The target is a nucleotidase from the Patescibacteria group.

Target sequence: MDNTANTKRVIGVDLDDVLSRTGDAMAQFHNATYGTKYKREEVKTFDLDAVWNCTPEEAKERVVEFMTTDFHHDAKVVFGAYDALKKLGEFYDIVIVTGRNESMRDSTITWLTKNFLGLYREVHFTGHFDVVESKRRKKSDVVKDIGMSLFIDDALHFATDVAGVGVPVLLFDTPWNQGMAPNGVTRVFSWEEILFRISKMEREGWTTATAQ

Starting binder: MSKDDKELTQEEVAELAEKFLSDDDDDDELDELFLELIAQIFRARAAGDEKLEKQLFDIVELRFEKMMKKSQDDDDDDDDDDRRRRRRRRRRR

A model of the two together, with the target as the first chain:
């Protein structure tokens, strides 16, 4: 057995709307359950209470409800994500960093096992939307503590925070993240583009200097 | 040696590159070729074959630039280039 120390770079990957087509699944769930009639493409904000025209407390409760339904259990994979992670995993360590609450761990791991078995090293739950503020972690803290070379997310707020600690970010284009990307954040439109940009970073350097 | 299980010869790489750079009407085949060339870049890098890695990267870079230009649907008019580029890419999936 080769006992060479693992020196693979770590790439951090968000879950919702980067690996899982959660926006589509949530729209289908909410339309069927609460009578709305919207599509993912019409969602212009990250705030679900605004999307659903309900209170913040109601939105959180509906997310918990969604996680128990077949809409979540059967959520589809983002186009190209499986093939991309399979190829990247040969050369990099893949770590998933999700804003989901720790209470959603079992359902999340079940979905990941179904769709991405063996394609990631570990999953971190930051609890960004946890009602208990002391249980929330910043994605940027996880990224920094692990020493990631790159982070991939669809939330402009999280991307901005991660770039602020000197880690380059690829921002996956979505209807709710159309603001201007700051230094260190690069907007991408597909997993194919992500793969190309990673190959470019291998040649040109995985710099943490984009926030300079 | 994991290098041997999926390794392509120099001739096979050249054939993939020629097919990849030609105009190709089959979008599904193009996507498969793009992914394969990307994987070969990573394999060449891991093997320390800097010359092959650069050759493959240059080919992929050219094709990626063609893909981005095609998805922009450039009308050659005074259209807003930022809005036009983003809009066309979404329409193509």
């Amino acid at each position: 057995m080769d006992n060479t120390a693992n020196t693979k770079r770590v790439i951090g990957v968000d879950l919702d709307d980067v690996l899982s087509r959660t926006g589509d699944a949530m729209a289908q769930f909410h339309n069927a359950t609460y009578g709305t009639k919207y599509k993912r493409e019409e969602v212009k904000t990250f705030d679900l209470d605004a999307v659903w025209n309900c209170t913040p407390e109601e939105a959180k409760e509906r997310v918990v409800e969604f996680m128990t339904t077949d809409f979540h259990h059967d959520a589809k994979v983002v186009f190209g994500a499986y093939d991309a992670l399979k190829k990247l995993g040969e050369f990099y360590d893949i770590v998933i960093v999700t804003g989901r609450n720790e209470s959603m761990r079992d359902s999340t791991i079940t979905w990941l096992t179904k769709n991405f078995l063996g394609l990631y090293r570990e999953v971190h739950f930051t609890g960004h939307f946890d009602v208990v503020e002391s249980k929330r972690r910043k994605k940027s803290d996880v990224v920094k503590d692990i020493g990631m070379s790159l982070f991939i997310d669809d939330a402009l707020h999280f991307a901005t925070d991660v770039a602020g600690v000197g880690v380059p970010v690829l921002l996956f284009d979505t209807p709710w993240n159309q603001g201007m990307a700051p230094n260190g954040v690069t907007r991408v439109f597909s997993w194919e583009e992500i793969l190309f940009r990673i190959s470019k970073m291998e040649r040109e350097g995985w710099t943490t200097a984009t926030a300079q | 040696m994991s290098k041997d299980d999926k390794e392509l010869t120099q001739e096979e790489v050249a054939e993939l590159a020629e097919k990849f750079l030609s105009d190709d009407d089959d979008d599904d085949e193009l996507d498969e070729l793009f992914l394969e060339l990307i994987a070969q870049i990573f394999r060449a890098r891991a093997a320390g074959d800097e010359k092959l890695e650069k050759q493959l990267f240059d080919i992929v870079e050219l094709r990626f630039e063609k893909m981005m230009k095609k998805s922009q649907d450039d009308d050659d008019d005074d259209d807003d280039d930022d809005r036009r580029r983003r809009r066309r890419r979404r329409r193509r999936r």

All structures and effects described here come from a structural model, so they are plausible predictions that no measurement has verified.

The first mutant is L35E+F42L. Binder L35 rests against target K87, while F42 sits among target L88, F91, Y92, I198 and S199. The pair is expected to reduce affinity. The binder adopts a different pose, with E35 making no lasting contact and L42 meeting target F189. Leucine probably fills the largely hydrophobic site less well than a ring, though the new charge may also contribute.

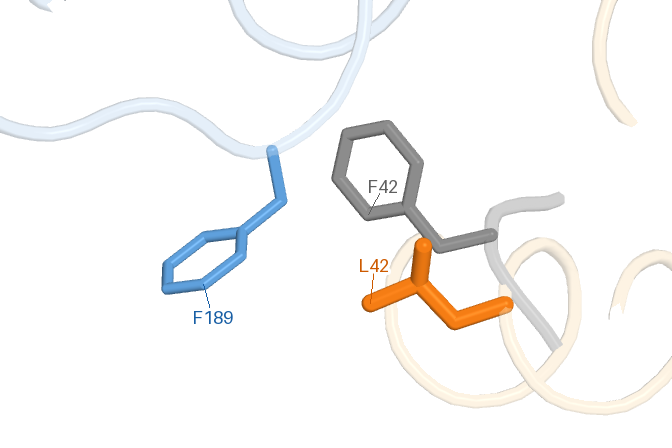
F42L beside target F189, with the old binder overlaid on the new pose, the old side chain in gray, the new in orange and the target in blue. In every panel, a dashed line is a polar contact in that particular model; the text follows the consensus of the predictions, so the two can differ.

K69R changes a residue in binder helix 3 that has no steady contact with the target. It is predicted to be neutral, and the starting design stays. The arginine is no more engaged than the lysine, although the pose shifts and binder R89 loses its salt bridge to target E193.

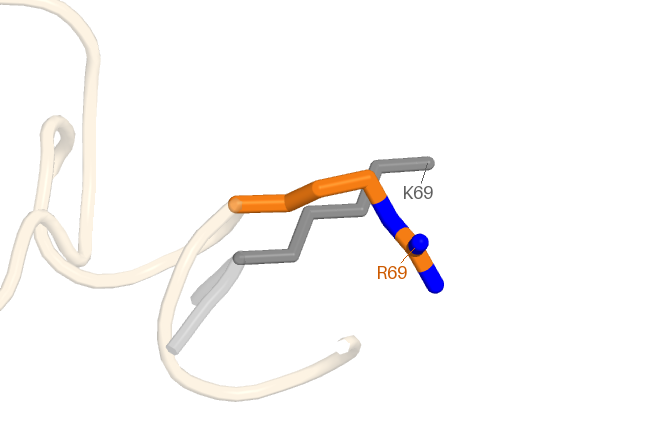
K69R, with no target residue near enough to draw.

F57R+V60E+F64L alters one face of helix 3. All three original residues touch target F196; F57 also reaches S199, K200 and R203, and F64 reaches E193. This is computed to be strongly unfavorable, and the model cannot place the binder reliably. Surrounding an aromatic ring with charges, one of them near target K200 and R203, likely disrupts a hydrophobic patch, but no single replacement can be blamed.

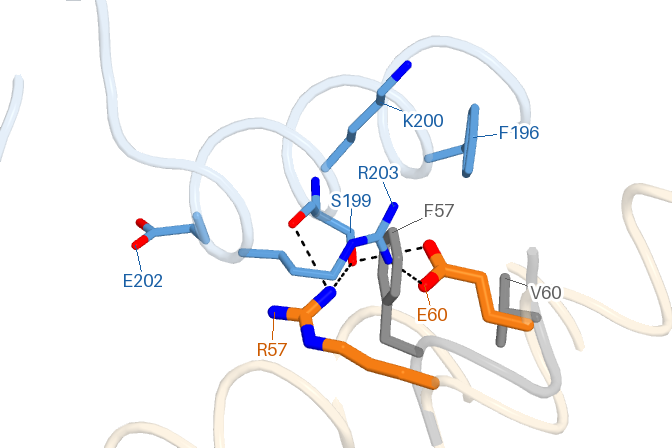
F57R and V60E with target F196, S199, K200, E202 and R203.

M1L+Q10D+L35E combines replacements at two noncontacting N-terminal positions with another at the leucine against target K87. The mutant is predicted to be deleterious. E35 still touches K87 but lies near target E192, and the R89 salt bridge goes as the pose shifts. Both mutants carrying E35 fare worse, suggesting that an acid suits this spot poorly despite the neighboring lysine.

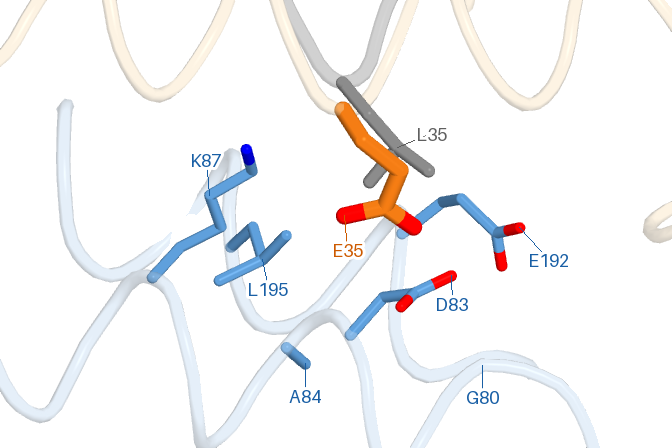
L35E among target G80, D83, A84, K87, E192 and L195.

In R45H+R86V+R90L, the engaged residue is R45 of helix 2, which lies along target E202, forming a salt bridge and a hydrogen bond to its backbone. In helix 4, R86 is free and R90 only grazes target D173. The combination is predicted to be tolerated, without a gain, and is not kept. H45 retains only the packing against E202 in a shifted pose, so the arginine's polar bonds appear dispensable.

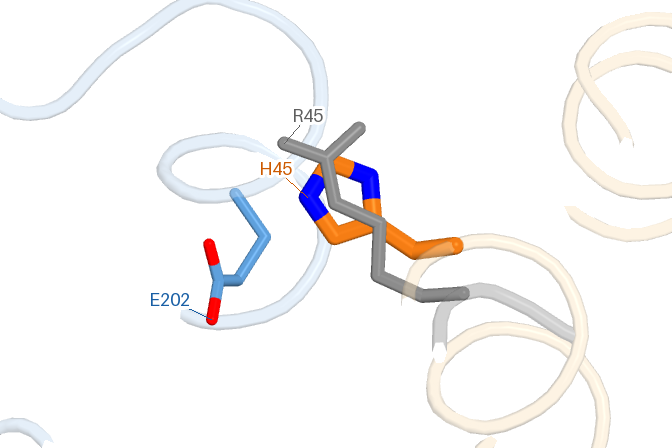
R45H beside target E202.

Next is D25V+I41V+E53M. D25 is in a loop with no target contact, I41 brushes target S199, and E53 forms a salt bridge with target R203. These replacements are expected to enhance affinity, and the mutant becomes the best design so far. M53 lies against target E202 and R203, V41 still brushes S199, and a shift in pose lets binder D58 pair with R203 while the R89 bridge is lost. Methionine may suit the aliphatic stems of these charged residues, though its effect is not isolated.

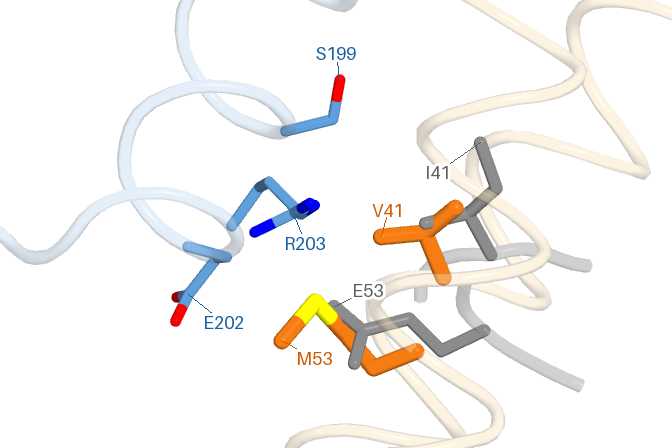
E53M and I41V with target S199, E202 and R203.

I38N replaces a helix 2 isoleucine that contacts target L195. It is computed to be favorable and is carried forward. Asparagine keeps the L195 contact and hydrogen bonds to target S199. The pose adjusts, bringing binder V41 onto S199 and F42 onto L195, while F34 leaves L195 and F42 leaves E202. The likely advantage is a compact amide that can pair with a hydroxyl in otherwise greasy surroundings.

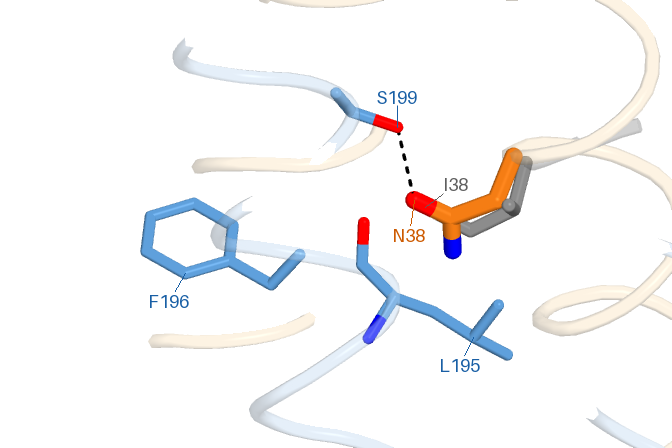
I38N with target L195, F196 and S199.

N38Y+K54Y+R85H changes that asparagine, along with K54, which lies against the like-charged target R203, and the noncontacting R85. The prediction is that this is severely damaging. No dependable pose emerges. Tyrosine may be too bulky for the space beside target L195 and S199, but the other replacements could share responsibility.

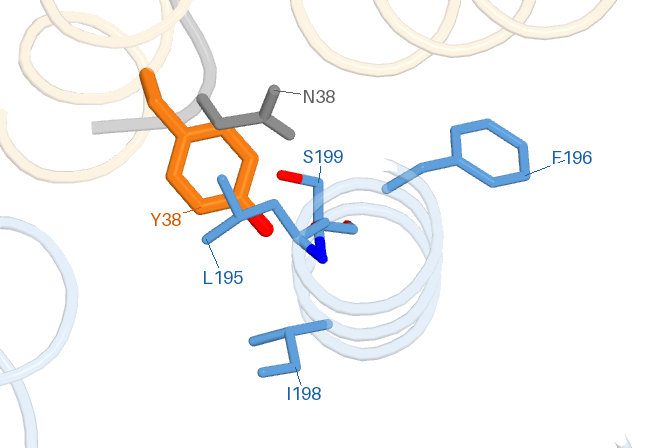
N38Y overlaid on the earlier design's pose, with target L195, F196, I198 and S199.

F57I+R84L+R88V revisits the ring that spans target F196, S199, K200 and R203. R84 makes no steady contact, and R88 only skims target E41 and D173. Affinity is expected to be greatly reduced, and the model again finds no convincing placement. A β-branched isoleucine probably cannot cover the same surface as phenylalanine. Both mutants lacking F57 fare very badly, although each carries other changes.

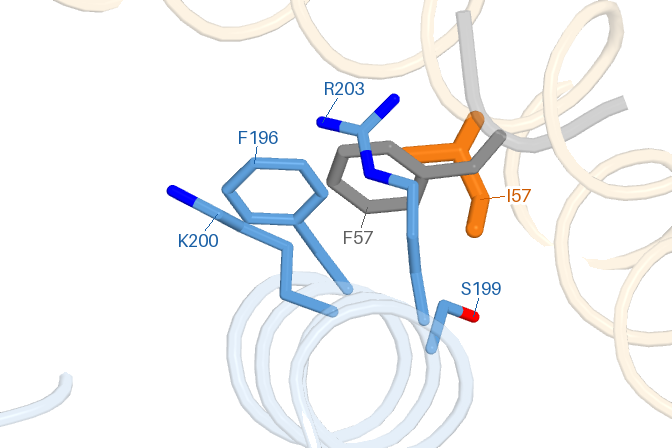
F57I with target F196, S199, K200 and R203.

In L35V+A39V+L56I, L35 now touches target D83, K87 and L195, A39 touches K87, and L56 makes no contact. The set is predicted to be beneficial and becomes the best design so far. V35 meets target K87, E192 and L195, and V39 extends to F91. Binder F34 and N38 gain contact with target F196, and N38 adds a backbone hydrogen bond to S199. Binder D31 moves away from the like-charged target E192, while E36 loses a salt bridge to K87. Trimming one side chain and enlarging another a turn away plausibly seats helix 2 more evenly.

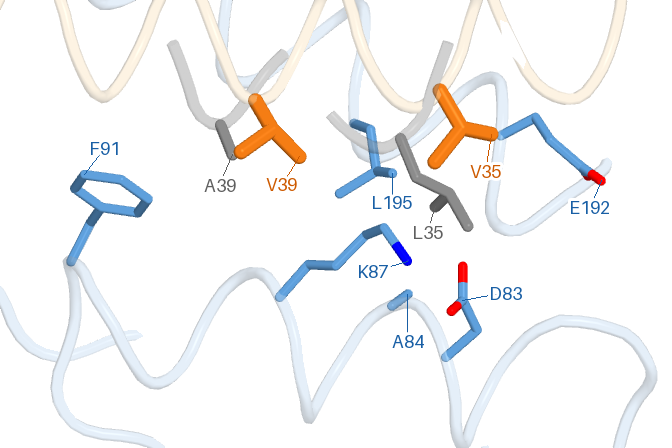
L35V and A39V with target D83, A84, K87, F91, E192 and L195.

F34L+R88T+R91K changes a ring lying on target E192 and F196, together with R88, which grazes target F189, and the free R91. This is computed to be unfavorable. L34 keeps E192 but misses F196, and neither new helix 4 residue engages. In the shifted pose N38 packs against S199 but loses its backbone hydrogen bond, and D58 pairs with R203. The lost aromatic contact is the likeliest cause.

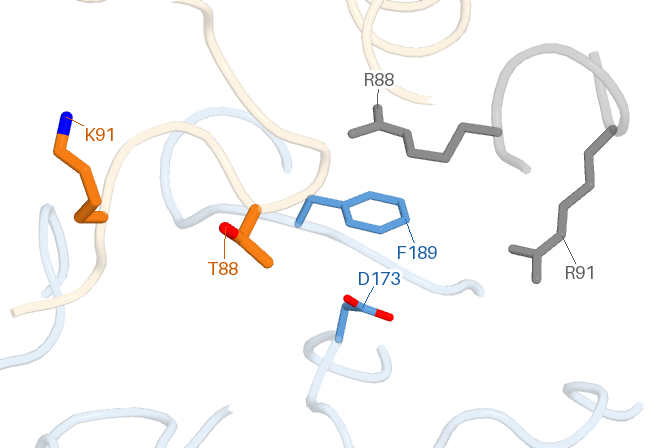
R88T and R91K with target D173 and F189, the old binder overlaid on the new pose.

E12D+R91P involves residues in helices 1 and 4, neither in steady contact with the target. Affinity is expected to be about unchanged, and the mutant is set aside. D12 remains free and P91 just brushes target F79. A helix-breaking proline presumably matters little so near the C terminus.

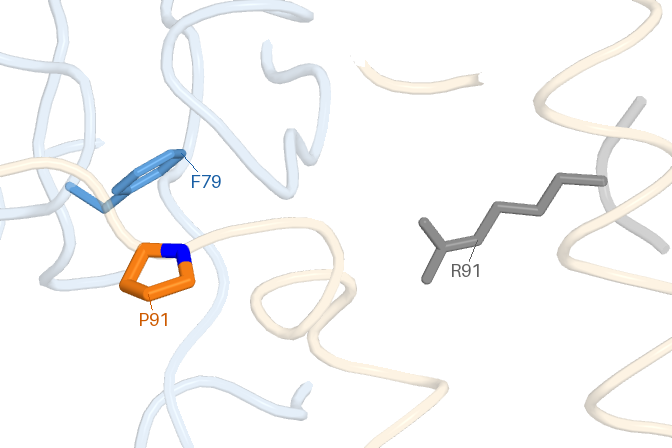
R91P near target F79, the old binder overlaid on the new pose.

N38I restores the original residue where asparagine now touches target L195 and F196 and hydrogen bonds to S199. The reversal is predicted to be deleterious. Isoleucine keeps both hydrophobic contacts but loses the hydrogen bonding, and the shifted pose takes F34 off target E192 and F42 off L195. Asparagine is thus preferred in two backgrounds, which supports a role for its bond to S199.

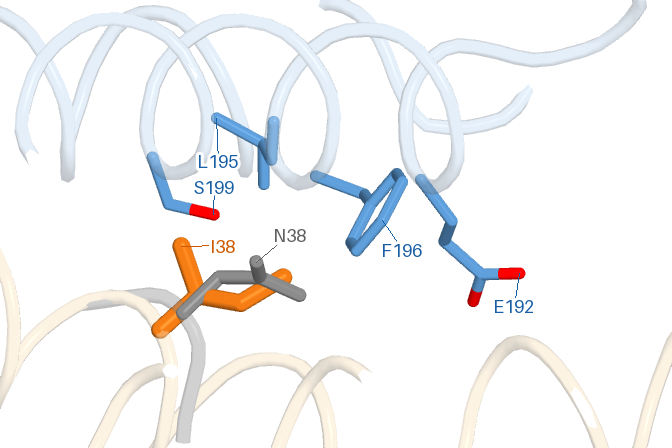
N38I with target E192, L195, F196 and S199.

L37S+K54A replaces a noncontacting leucine in helix 2 and the lysine that presses against target R203. The pair is predicted to be advantageous and is adopted. S37 stays out of contact, A54 still touches R203, and binder E61 gains a salt bridge to target K200. Relief of repulsion between the positive charges is the natural explanation, though S37 is not tested separately.

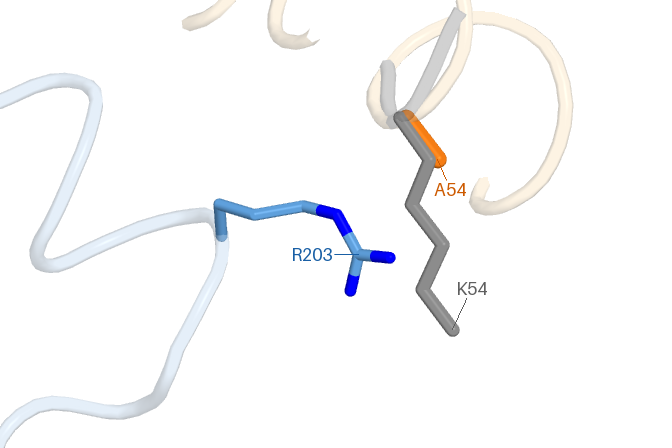
K54A beside target R203.

R45S+F64H+R91P changes the arginine paired with target E202, the ring lying on target E193, F196 and R197, and the free R91. It is predicted to be neutral and is not kept. S45 touches and hydrogen bonds to E202, H64 retains only F196, and P91 makes no contact. The E61 salt bridge also disappears. The contacts do not explain why these losses cost so little, though keeping a ring on F196 may help.

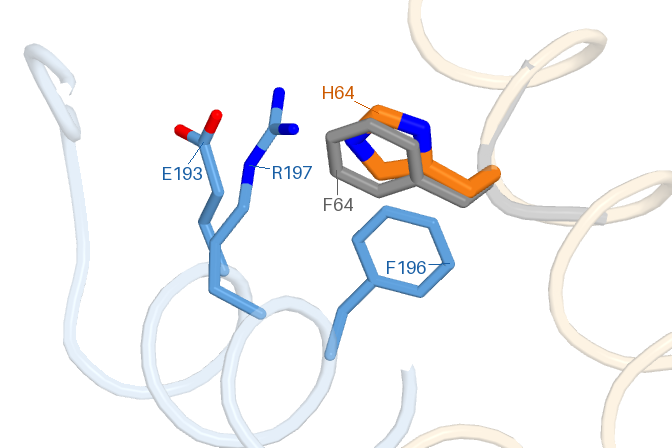
F64H with target E193, F196 and R197.

The best design overall carries D25V+L35V+L37S+I38N+A39V+I41V+E53M+K54A+L56I. It is predicted to bind far better than the starting design, and its interface is modelled with confidence.

Final binder: MSKDDKELTQEEVAELAEKFLSDDVDDDELDELFVESNVQVFRARAAGDEKLMAQIFDIVELRFEKMMKKSQDDDDDDDDDDRRRRRRRRRRR

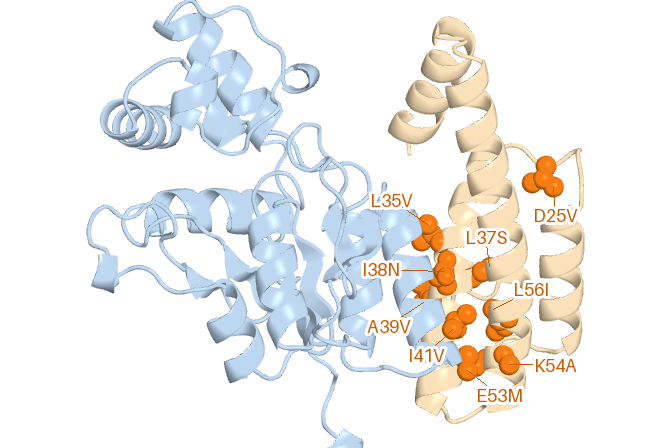
The final complex, with the target in pale blue, the binder in pale orange and side chains that differ from the start as orange spheres.

The predictions favor a binder that lays helices 2 and 3 across the target's helical surface at K87 to F91 and E192 to R203. Aromatic side chains appear to anchor it: binder F42 among target L88, F91, Y92, L195 and I198, F57 between target F196 and R203, and F34 on target F196. Binder V60 and F64 complete the cover of F196, with histidine tolerated at 64 in the one combination tried. The clearest single preference is asparagine at binder position 38, where it can hydrogen bond to target S199.

Around these, the favored designs have valines at binder positions 35 and 39 beside target K87, and uncharged methionine and alanine at 53 and 54 against target R203. Salt bridges at the rim seem more negotiable, since R45 can be exchanged without predicted loss, and the arginine-rich tail appears to contribute little. The model argues against an acid at 35, a positive charge at 54, a bulky ring at 38, charged replacements at 57 and 60, and aliphatic substitutes for F34, F42 or F57, although each of these warnings rests on mutants with more than one replacement.